Biochemist: The target is the ribonuclease P protein component from Nitrosomonas: MNFKCQLSGDLLQIYTKPNGLGYARLGLIVSKKFERHATRRNRIKRILRETFRRKRGGDKIKEMDWLIRLRRPMIKSESKGLVTEMQLLMLELSDVTINN

The starting antibody Fv, with heavy (HC) and light (LC) chains each numbered sequentially, is: VH: QVQLQQSDAELVKPGASVKISCKASGYDITNSIVHWVKQKPEQGLEWIGYILPSIDRIKYNEKFKGKATLTADKSSSTAYMQLNSLTSEDSAVYFCKMKFFTYWGQGTTLTVSS VL: DIVMTQSQKFMSTSLGNRVSVTCKASQNIEGFLAWFQQKPGQSPKTLIYSASFRRSGVPDRFTGSGSGTDFTLTINNVQSEDLAEYFCQQLYRKVTTFGGGTKLEIK

Predicted complex (target, then binder):
Amino acid sequence: MNFKCQLSGDLLQIYTKPNGLGYARLGLIVSKKFERHATRRNRIKRILRETFRRKRGGDKIKEMDWLIRLRRPMIKSESKGLVTEMQLLMLELSDVTINN
Amino acid sequence: QVQLQQSDAELVKPGASVKISCKASGYDITNSIVHWVKQKPEQGLEWIGYILPSIDRIKYNEKFKGKATLTADKSSSTAYMQLNSLTSEDSAVYFCKMKFFTYWGQGTTLTVSS
Amino acid sequence: DIVMTQSQKFMSTSLGNRVSVTCKASQNIEGFLAWFQQKPGQSPKTLIYSASFRRSGVPDRFTGSGSGTDFTLTINNVQSEDLAEYFCQQLYRKVTTFGGGTKLEIK
């Protein structure tokens, strides 16, 4: 399957593909190139997966296949910002705009 | 290191148009939200609009519709802002900025002088 | 549009002191607020995003707080290099807006 990058942030890239299913699907890529420790990679994946499930403000997630990839090495001080960047990236690609 | 390089300062006459460029190094600008911001002397920052080239999404501040036109060239990883029908009120420093990064362009000074 | 108000245009302080820059939104923006620093003759630099998260490389004496409509950037142990103008920006909507700025002077 070939995804195309839709939006890049500082830490994450979001790729999407239409799926025709009527609901969203999520894939996660955290490369050994950017985080060599498997336990840390799994923690990053859990954070991203949980963020995806929890829609900010109840916004509907666009009904596509979503692939979210860590785009660079992440240092420890940046882990708190990971959730926030994910939320903002998803908001930018949302079909439902809460205000305006 | 990531840099946003903007085109050089411009001195132009009222009624003319100018096209300001913003070139990214180290990032693929076609998948990034590029914002444009105006700053007049002694005044704050004013948002002009953004472009997300990957899905051809462009949004303008209502105040700048008809004044500003945002484009991007994917092959050169360059974003552009054209300003039309220039008046002295358009004299300002203009910045490009990628939304999710700490990096701003260095600014392009536009002087509209009769 | 969401109006962002920084009620203090100028502030003056001494080295080592604590200073707080405030920003009010005209409506609830949750935590989607950023703080920028602009030194004379330079481009703005992002300090804080999502109200309270420091960008990499920003000293820990800079802290952001608040949610909803009232936000504060606090600078502890003010240093001479903190001479700058500080702006808030809401990122809650795709149409984004800035505060008017607060110029910090250091005696």
């Amino acid at each position: 399957m070939n995804f195309k990058c839709q939006l890049s942030g500082d830490l994450l890239q979001i790729y999407t593909k239409p799926n025709g299913l009527g609901y969203a699907r999520l894939g996660l890529i955290v490369s050994k190139k950017f985080e060599r420790h498997a336990t840390r990679r799994n923690r990053i994946k859990r954070i991203l997966r949980e963020t995806f499930r929890r829609k900010r403000g109840g916004d509907k997630i666009k009904e596509m296949d979503w692939l979210i990839r860590l785009r660079r090495p992440m240092i420890k001080s940046e882990s708190k910002g990971l959730v926030t960047e994910m939320q903002l990236l998803m908001l930018e690609l949302s079909d439902v705009t809460i205000n305006n | 290191q990531v840099q946003l390089q903007q085109s050089d300062a411009e001195l132009v006459k009222p009624g003319a148009s100018v096209k300001i460029s913003c070139k990214a190094s180290g990032y693929d600008i076609t998948n990034s939200i590029v914002h444009w911001v105006k700053q007049k002397p002694e005044q704050g920052l004013e948002w002009i609009g953004y472009i997300l080239p990957s899905i051809d999404r462009i949004k303008y501040n209502e105040k700048f519709k008809g004044k500003a036109t945002l484009t991007a060239d994917k092959s050169s990883s360059t974003a552009y802002m054209q300003l039309n029908s220039l008046t002295s009120e358009d004299s300002a420093v203009y910045f490009c900025k990628m939304k999710f990064f700490t990096y701003w362009g260095q600014g392009t000074t536009l002087t509209v002088s009769s | 549009d969401i109006v962002m108000t920084q009620s203090q245009k100028f502030m003056s302080t001494s080295l080592g002191n604590r200073v707080s820059v405030t920003c009010k939104a005209s409506q609830n923006i949750e935590g989607f607020l950023a703080w920028f620093q602009q030194k004379p003759g330079q481009s703005p630099k992002t300090l804080i995003y999502s109200a309270s998260f420091r960008r990499s490389g920003v000293p820990d004496r800079f802290t952001g707080s608040g949610s909803g409509t009232d936000f504060t950037l606090t600078i502890n142990n003010v240093q001479s290099e903190d001479l700058a103008e500080y702006f808030c920006q809401q990122l809650y909507r795709k149409v984004t807006t800035f505060g008017g700025g607060t110029k910090l002077e250091i005696k």

Structural biologist: All structures and binding changes here are computed predictions, not laboratory measurements.

Biochemist: The first design combines HC Arg57Gly, HC Phe101Val and LC Phe32Leu. Arg57 hydrogen-bonds to target Glu92's backbone, Phe101 contacts target Gly9 and Asp10, and Phe32 meets target Leu88. Does this damage the interface?

Structural biologist: Yes, predicted binding suffers greatly, and no reliable pose emerges. Three side chains shrink together, so none can be singled out.

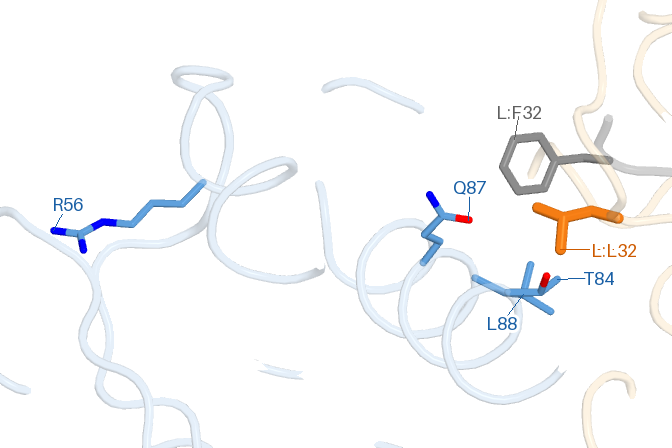
LC Phe32Leu near target Gln87 and Leu88, with the old side chain gray, the new one orange and target residues blue. Here and below, any dashes link polar atoms that lie close in one sampled model; only those that persist from model to model count as bonds in the text.

Biochemist: HC Ser54, in CDR-H2, hydrogen-bonds to target Gln6's backbone. Is Ser54Phe a stronger binder than the reference?

Structural biologist: No, it is predicted to be weaker, with an uncertain pose. Phenylalanine cannot make that bond, which may matter in this arrangement.

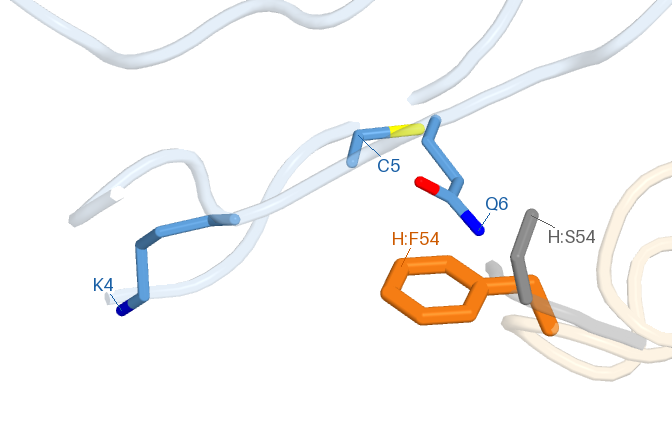
HC Ser54Phe beside target Lys4, Cys5 and Gln6.

Biochemist: HC Ile55 grazes target Gln6, and LC Lys94 rests against target Glu92. Give me a call on Ile55Glu with Lys94Gly: keep, cut or indifferent?

Structural biologist: Cut; predicted binding worsens sharply, with no dependable pose. Adding a negative charge and removing a positive one may suit this acidic helix poorly.

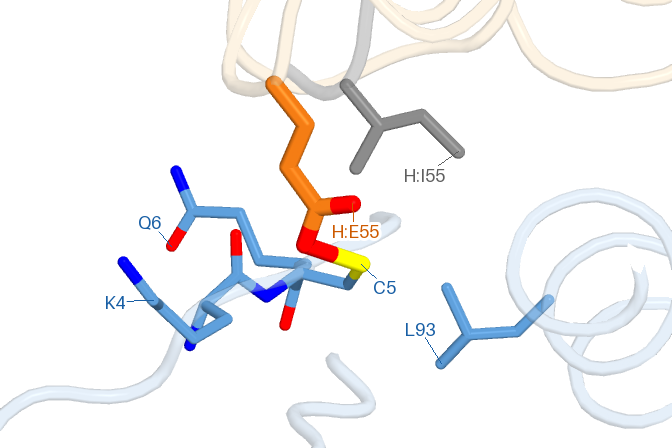
HC Ile55Glu near target Lys4, Cys5 and Gln6.

Biochemist: LC Ser50, in CDR-L2, touches and hydrogen-bonds to target Thr84. True or false: Ser50Gly weakens binding.

Structural biologist: False; predicted binding barely shifts. Glycine loses the contact, but HC Ile55 gains target Cys5 amid other rearrangements. The bond seems dispensable, though the reference stays unchanged.

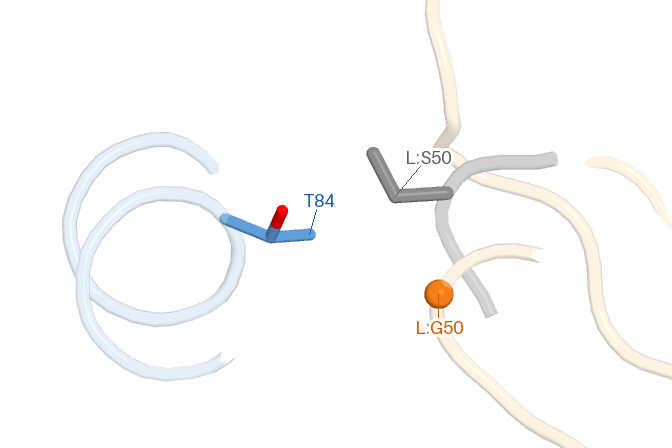
LC Ser50Gly beside target Thr84.

Biochemist: Back to HC Ser54 and its bond to target Gln6. True or false: Ser54Leu changes binding very little.

Structural biologist: False; predicted binding deteriorates badly, and the placement is unreliable. With these neighbors, a larger hydrophobic side chain apparently cannot replace the hydroxyl.

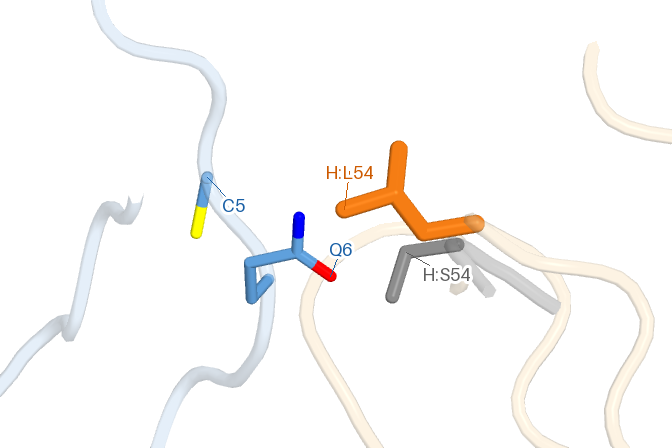
HC Ser54Leu, overlaid on the earlier pose, near target Cys5 and Gln6.

Biochemist: HC Asn31, in CDR-H1, touches target Cys5 and shares a backbone hydrogen bond with target Ser8. Does Asn31Val hurt or help?

Structural biologist: It helps predicted binding, and this design becomes the reference. Valine keeps both interactions and also nestles against Ser8, although LC Arg55 loses its salt bridge to target Asp10. A beta-branched residue plausibly suits pairing with a strand.

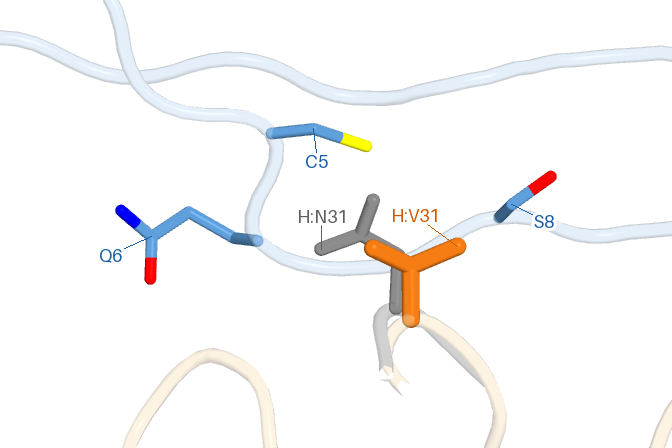
HC Asn31Val beside target Cys5, Gln6 and Ser8.

Biochemist: Now HC Ile33Leu, Leu52Tyr and Ser54Leu. Ile33 contacts target Leu7 and Glu92, Leu52 contacts Leu7, and Ser54 bonds to target Gln6. Do they damage the interface?

Structural biologist: No, they likely benefit binding, and all three carry forward. The pose shifts. Leu33 adds target Val96, while Tyr52 spans target Cys5, Leu7 and Val96 and bonds to Gln6's backbone. Leu54 only skims the strand, and HC Tyr50 gains a hydrogen bond to target Asp95. Tyr52 may take over serine's bonding role, making Leu54 tolerable, but its contribution isn't isolated.

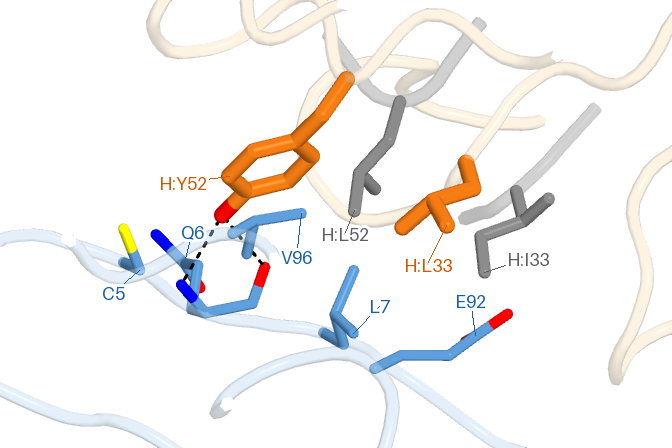
HC Leu52Tyr and Ile33Leu among target Cys5, Gln6, Leu7, Glu92 and Val96.

Biochemist: HC Val31 now lies along target residues 6 to 8. HC Arg57 bonds to target Asp95's backbone and touches Val96 and Ile98, while HC Phe101 has no steady partner. Is Val31Thr with Arg57Asn and Phe101Arg stronger?

Structural biologist: No, weaker in the prediction. Thr31 keeps its backbone bond, Asn57 retains only Val96, and Arg101 finds no partner. HC Tyr50 and Lys59 also release target Asp95, which may explain the decline.

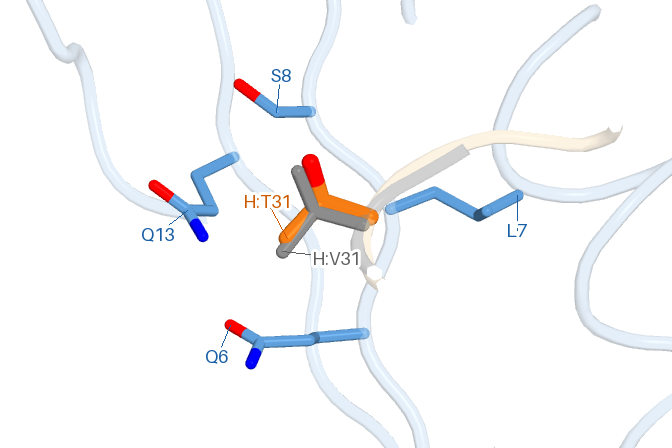
HC Val31Thr near target Gln6, Leu7 and Ser8.

Biochemist: HC Leu33 contacts target Leu7, Glu92 and Val96; HC Ile55 brushes target Lys4, Cys5 and Val96; HC Phe100 meets target Leu88 and Glu92. Your call on Leu33Asn, Ile55Met and Phe100Ala?

Structural biologist: Cut; computed binding falls steeply, leaving no trustworthy pose. Polar asparagine and tiny alanine could both deplete hydrophobic packing, though the blame can't be divided.

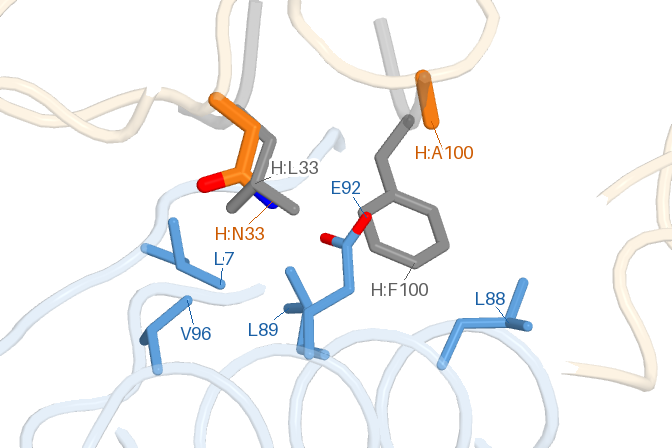
HC Leu33Asn and Phe100Ala, overlaid on the earlier pose, near target Leu7, Leu88, Glu92 and Val96.

Biochemist: HC Tyr52 links target Cys5, Gln6 and Leu7 with Val96, and LC Lys94 now forms a salt bridge with target Asp95. True or false: Tyr52Met with Lys94Tyr weakens binding.

Structural biologist: True, it is predicted to be far weaker, with no settled pose. Methionine lacks the ring and hydroxyl, and tyrosine lacks the charge; either loss could matter.

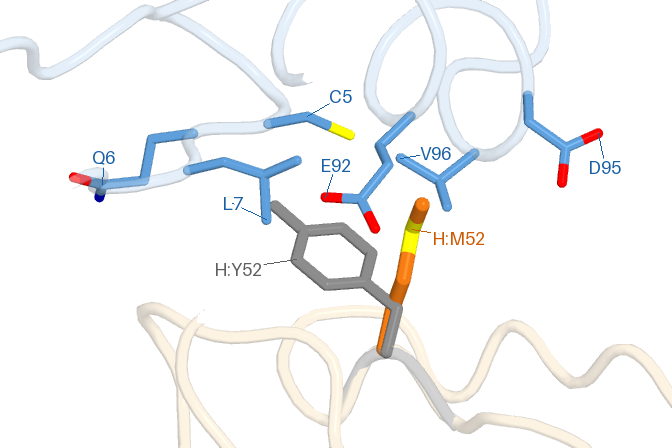
HC Tyr52Met, overlaid on the earlier pose, near target Cys5, Gln6, Leu7 and Val96.

Biochemist: In the CDR3 loops, HC Phe100 contacts target Leu88 and Glu92, and LC Tyr92's backbone bonds to target Arg56. True or false: Phe100Ile with Tyr92Leu changes little.

Structural biologist: False; predicted binding improves, making this the reference. Ile100 only grazes Glu92, but Leu92 settles against target Gly57 and Leu91. LC Phe32 also reaches Leu91, and LC Arg93 bonds to Gly57's backbone. Closer light-chain packing may be responsible, though neither mutation appears alone.

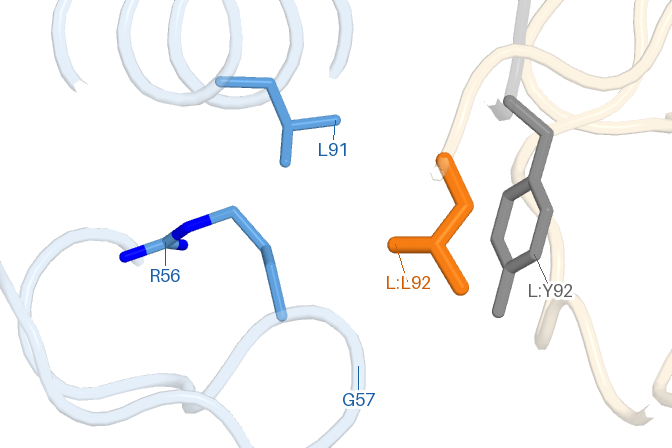
LC Tyr92Leu beside target Arg56, Gly57 and Leu91.

Biochemist: HC Ser32 just brushes target Leu7, and LC Gly31 has no steady contact. Does Ser32Thr with Gly31Tyr hurt or help?

Structural biologist: Neither, by prediction, so the reference stands. Thr32 still only brushes Leu7 and Tyr31 finds no stable partner, suggesting both are peripheral.

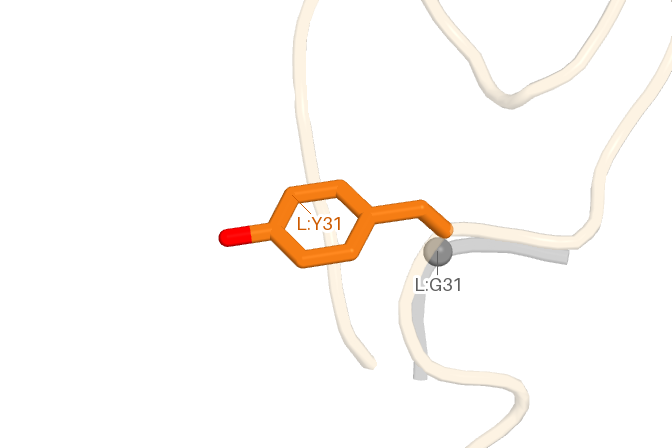
LC Gly31Tyr, with no target residue close enough to draw.

Biochemist: HC Lys99 lightly touches target Ser8 and Gly9. Does Lys99Leu, paired with Gly31Tyr at that non-contacting LC position, damage the interface?

Structural biologist: Yes, binding likely suffers. Leu99 grazes target Glu92, and Tyr31 hydrogen-bonds to target Gln87. The contacts don't explain the decline. Tyr31 was tolerated before, so losing lysine is the suspect, without proof.

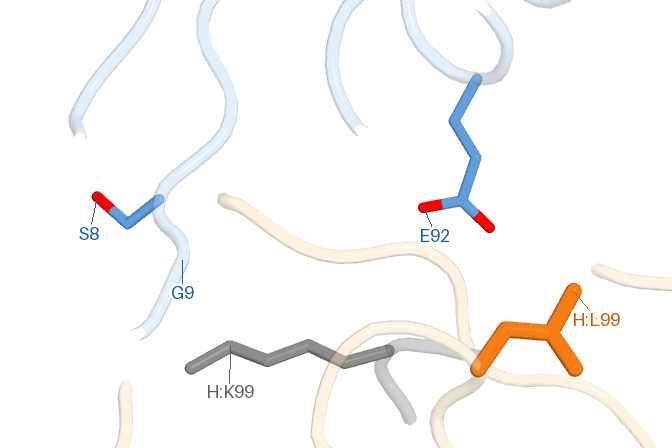
HC Lys99Leu near target Ser8, Gly9 and Glu92.

Biochemist: HC Val31 contacts target Gln6, Leu7 and Ser8. Is Val31Thr alone stronger than the reference?

Structural biologist: No, it is predicted to be equivalent, and valine stays. Threonine packs only against Gln6 but keeps the backbone bond to Ser8, so their shared branched shape may suffice. That hints that HC Arg57Asn or Phe101Arg caused the earlier loss.

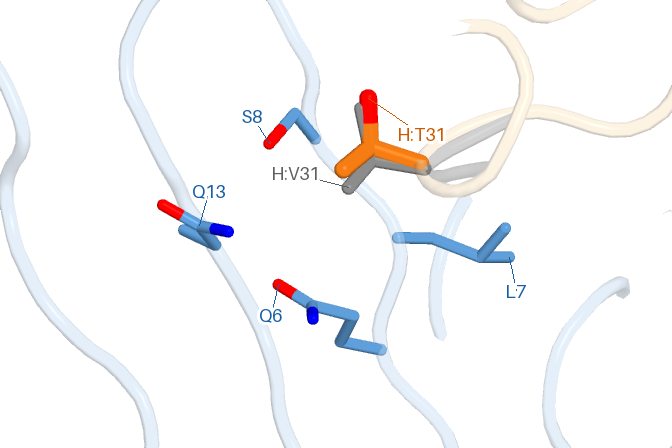
HC Val31Thr beside target Gln6, Leu7 and Ser8.

Biochemist: HC Tyr27 bonds to target Ser8's backbone, and HC Leu33 contacts target Leu7, Glu92 and Val96. Keep, cut or indifferent on Tyr27Lys with Leu33Ile?

Structural biologist: Cut; modelled binding worsens. Both replacements keep those contacts, but HC Lys59 loses its salt bridge to target Asp95, and LC Phe32 leaves target Arg56. The cost may be indirect.

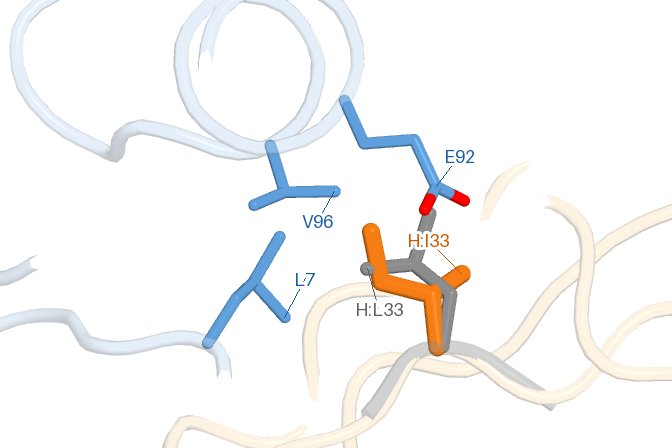
HC Leu33Ile near target Leu7, Glu92 and Val96.

Biochemist: Which design comes out best overall?

Structural biologist: The one carrying HC Asn31Val, Ile33Leu, Leu52Tyr, Ser54Leu and Phe100Ile with LC Tyr92Leu. It is predicted to bind far better than the start, through a confidently modelled interface: VH: QVQLQQSDAELVKPGASVKISCKASGYDITVSLVHWVKQKPEQGLEWIGYIYPLIDRIKYNEKFKGKATLTADKSSSTAYMQLNSLTSEDSAVYFCKMKIFTYWGQGTTLTVSS VL: DIVMTQSQKFMSTSLGNRVSVTCKASQNIEGFLAWFQQKPGQSPKTLIYSASFRRSGVPDRFTGSGSGTDFTLTINNVQSEDLAEYFCQQLLRKVTTFGGGTKLEIK

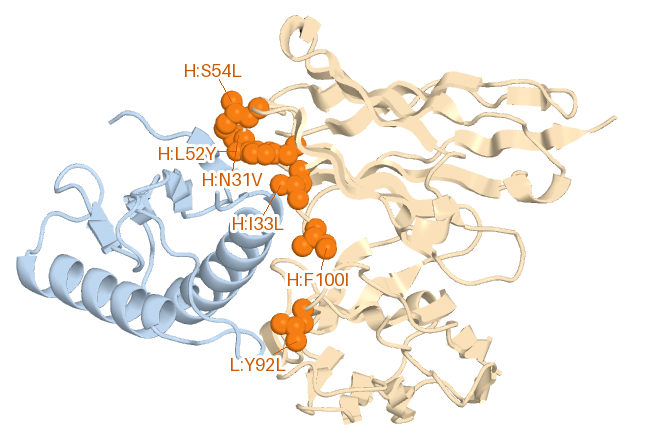
The final complex, with the target pale blue, the binder pale orange and changed side chains as orange spheres.

Biochemist: What does this target want from a binder?

Structural biologist: The predictions favor gripping both its strand at Cys5 to Ser8 and its helix around Leu88 to Val96. That means branched valine or threonine at HC 31, with the backbone bonded to target Ser8. Leucine at HC 33 and tyrosine at HC 52 bridge target Leu7 and Val96, the tyrosine also bonding to Gln6's backbone.

The helix's acids suit polar or positive partners: HC His35 for target Glu92, and HC Tyr50 and Lys59 for target Asp95. Its Leu88 and Leu91 suit hydrophobic ones, namely LC Phe32 and Leu92, while LC Arg93 holds the target loop at Gly57 and Asp59.

The predictions disfavor a bulky hydrophobic residue at HC 54 without the accompanying changes at 33 and 52. They also caution against shrinking several contact residues together or removing the positive charges at HC 57, HC 99 and LC 94, although that evidence comes only from combined mutations.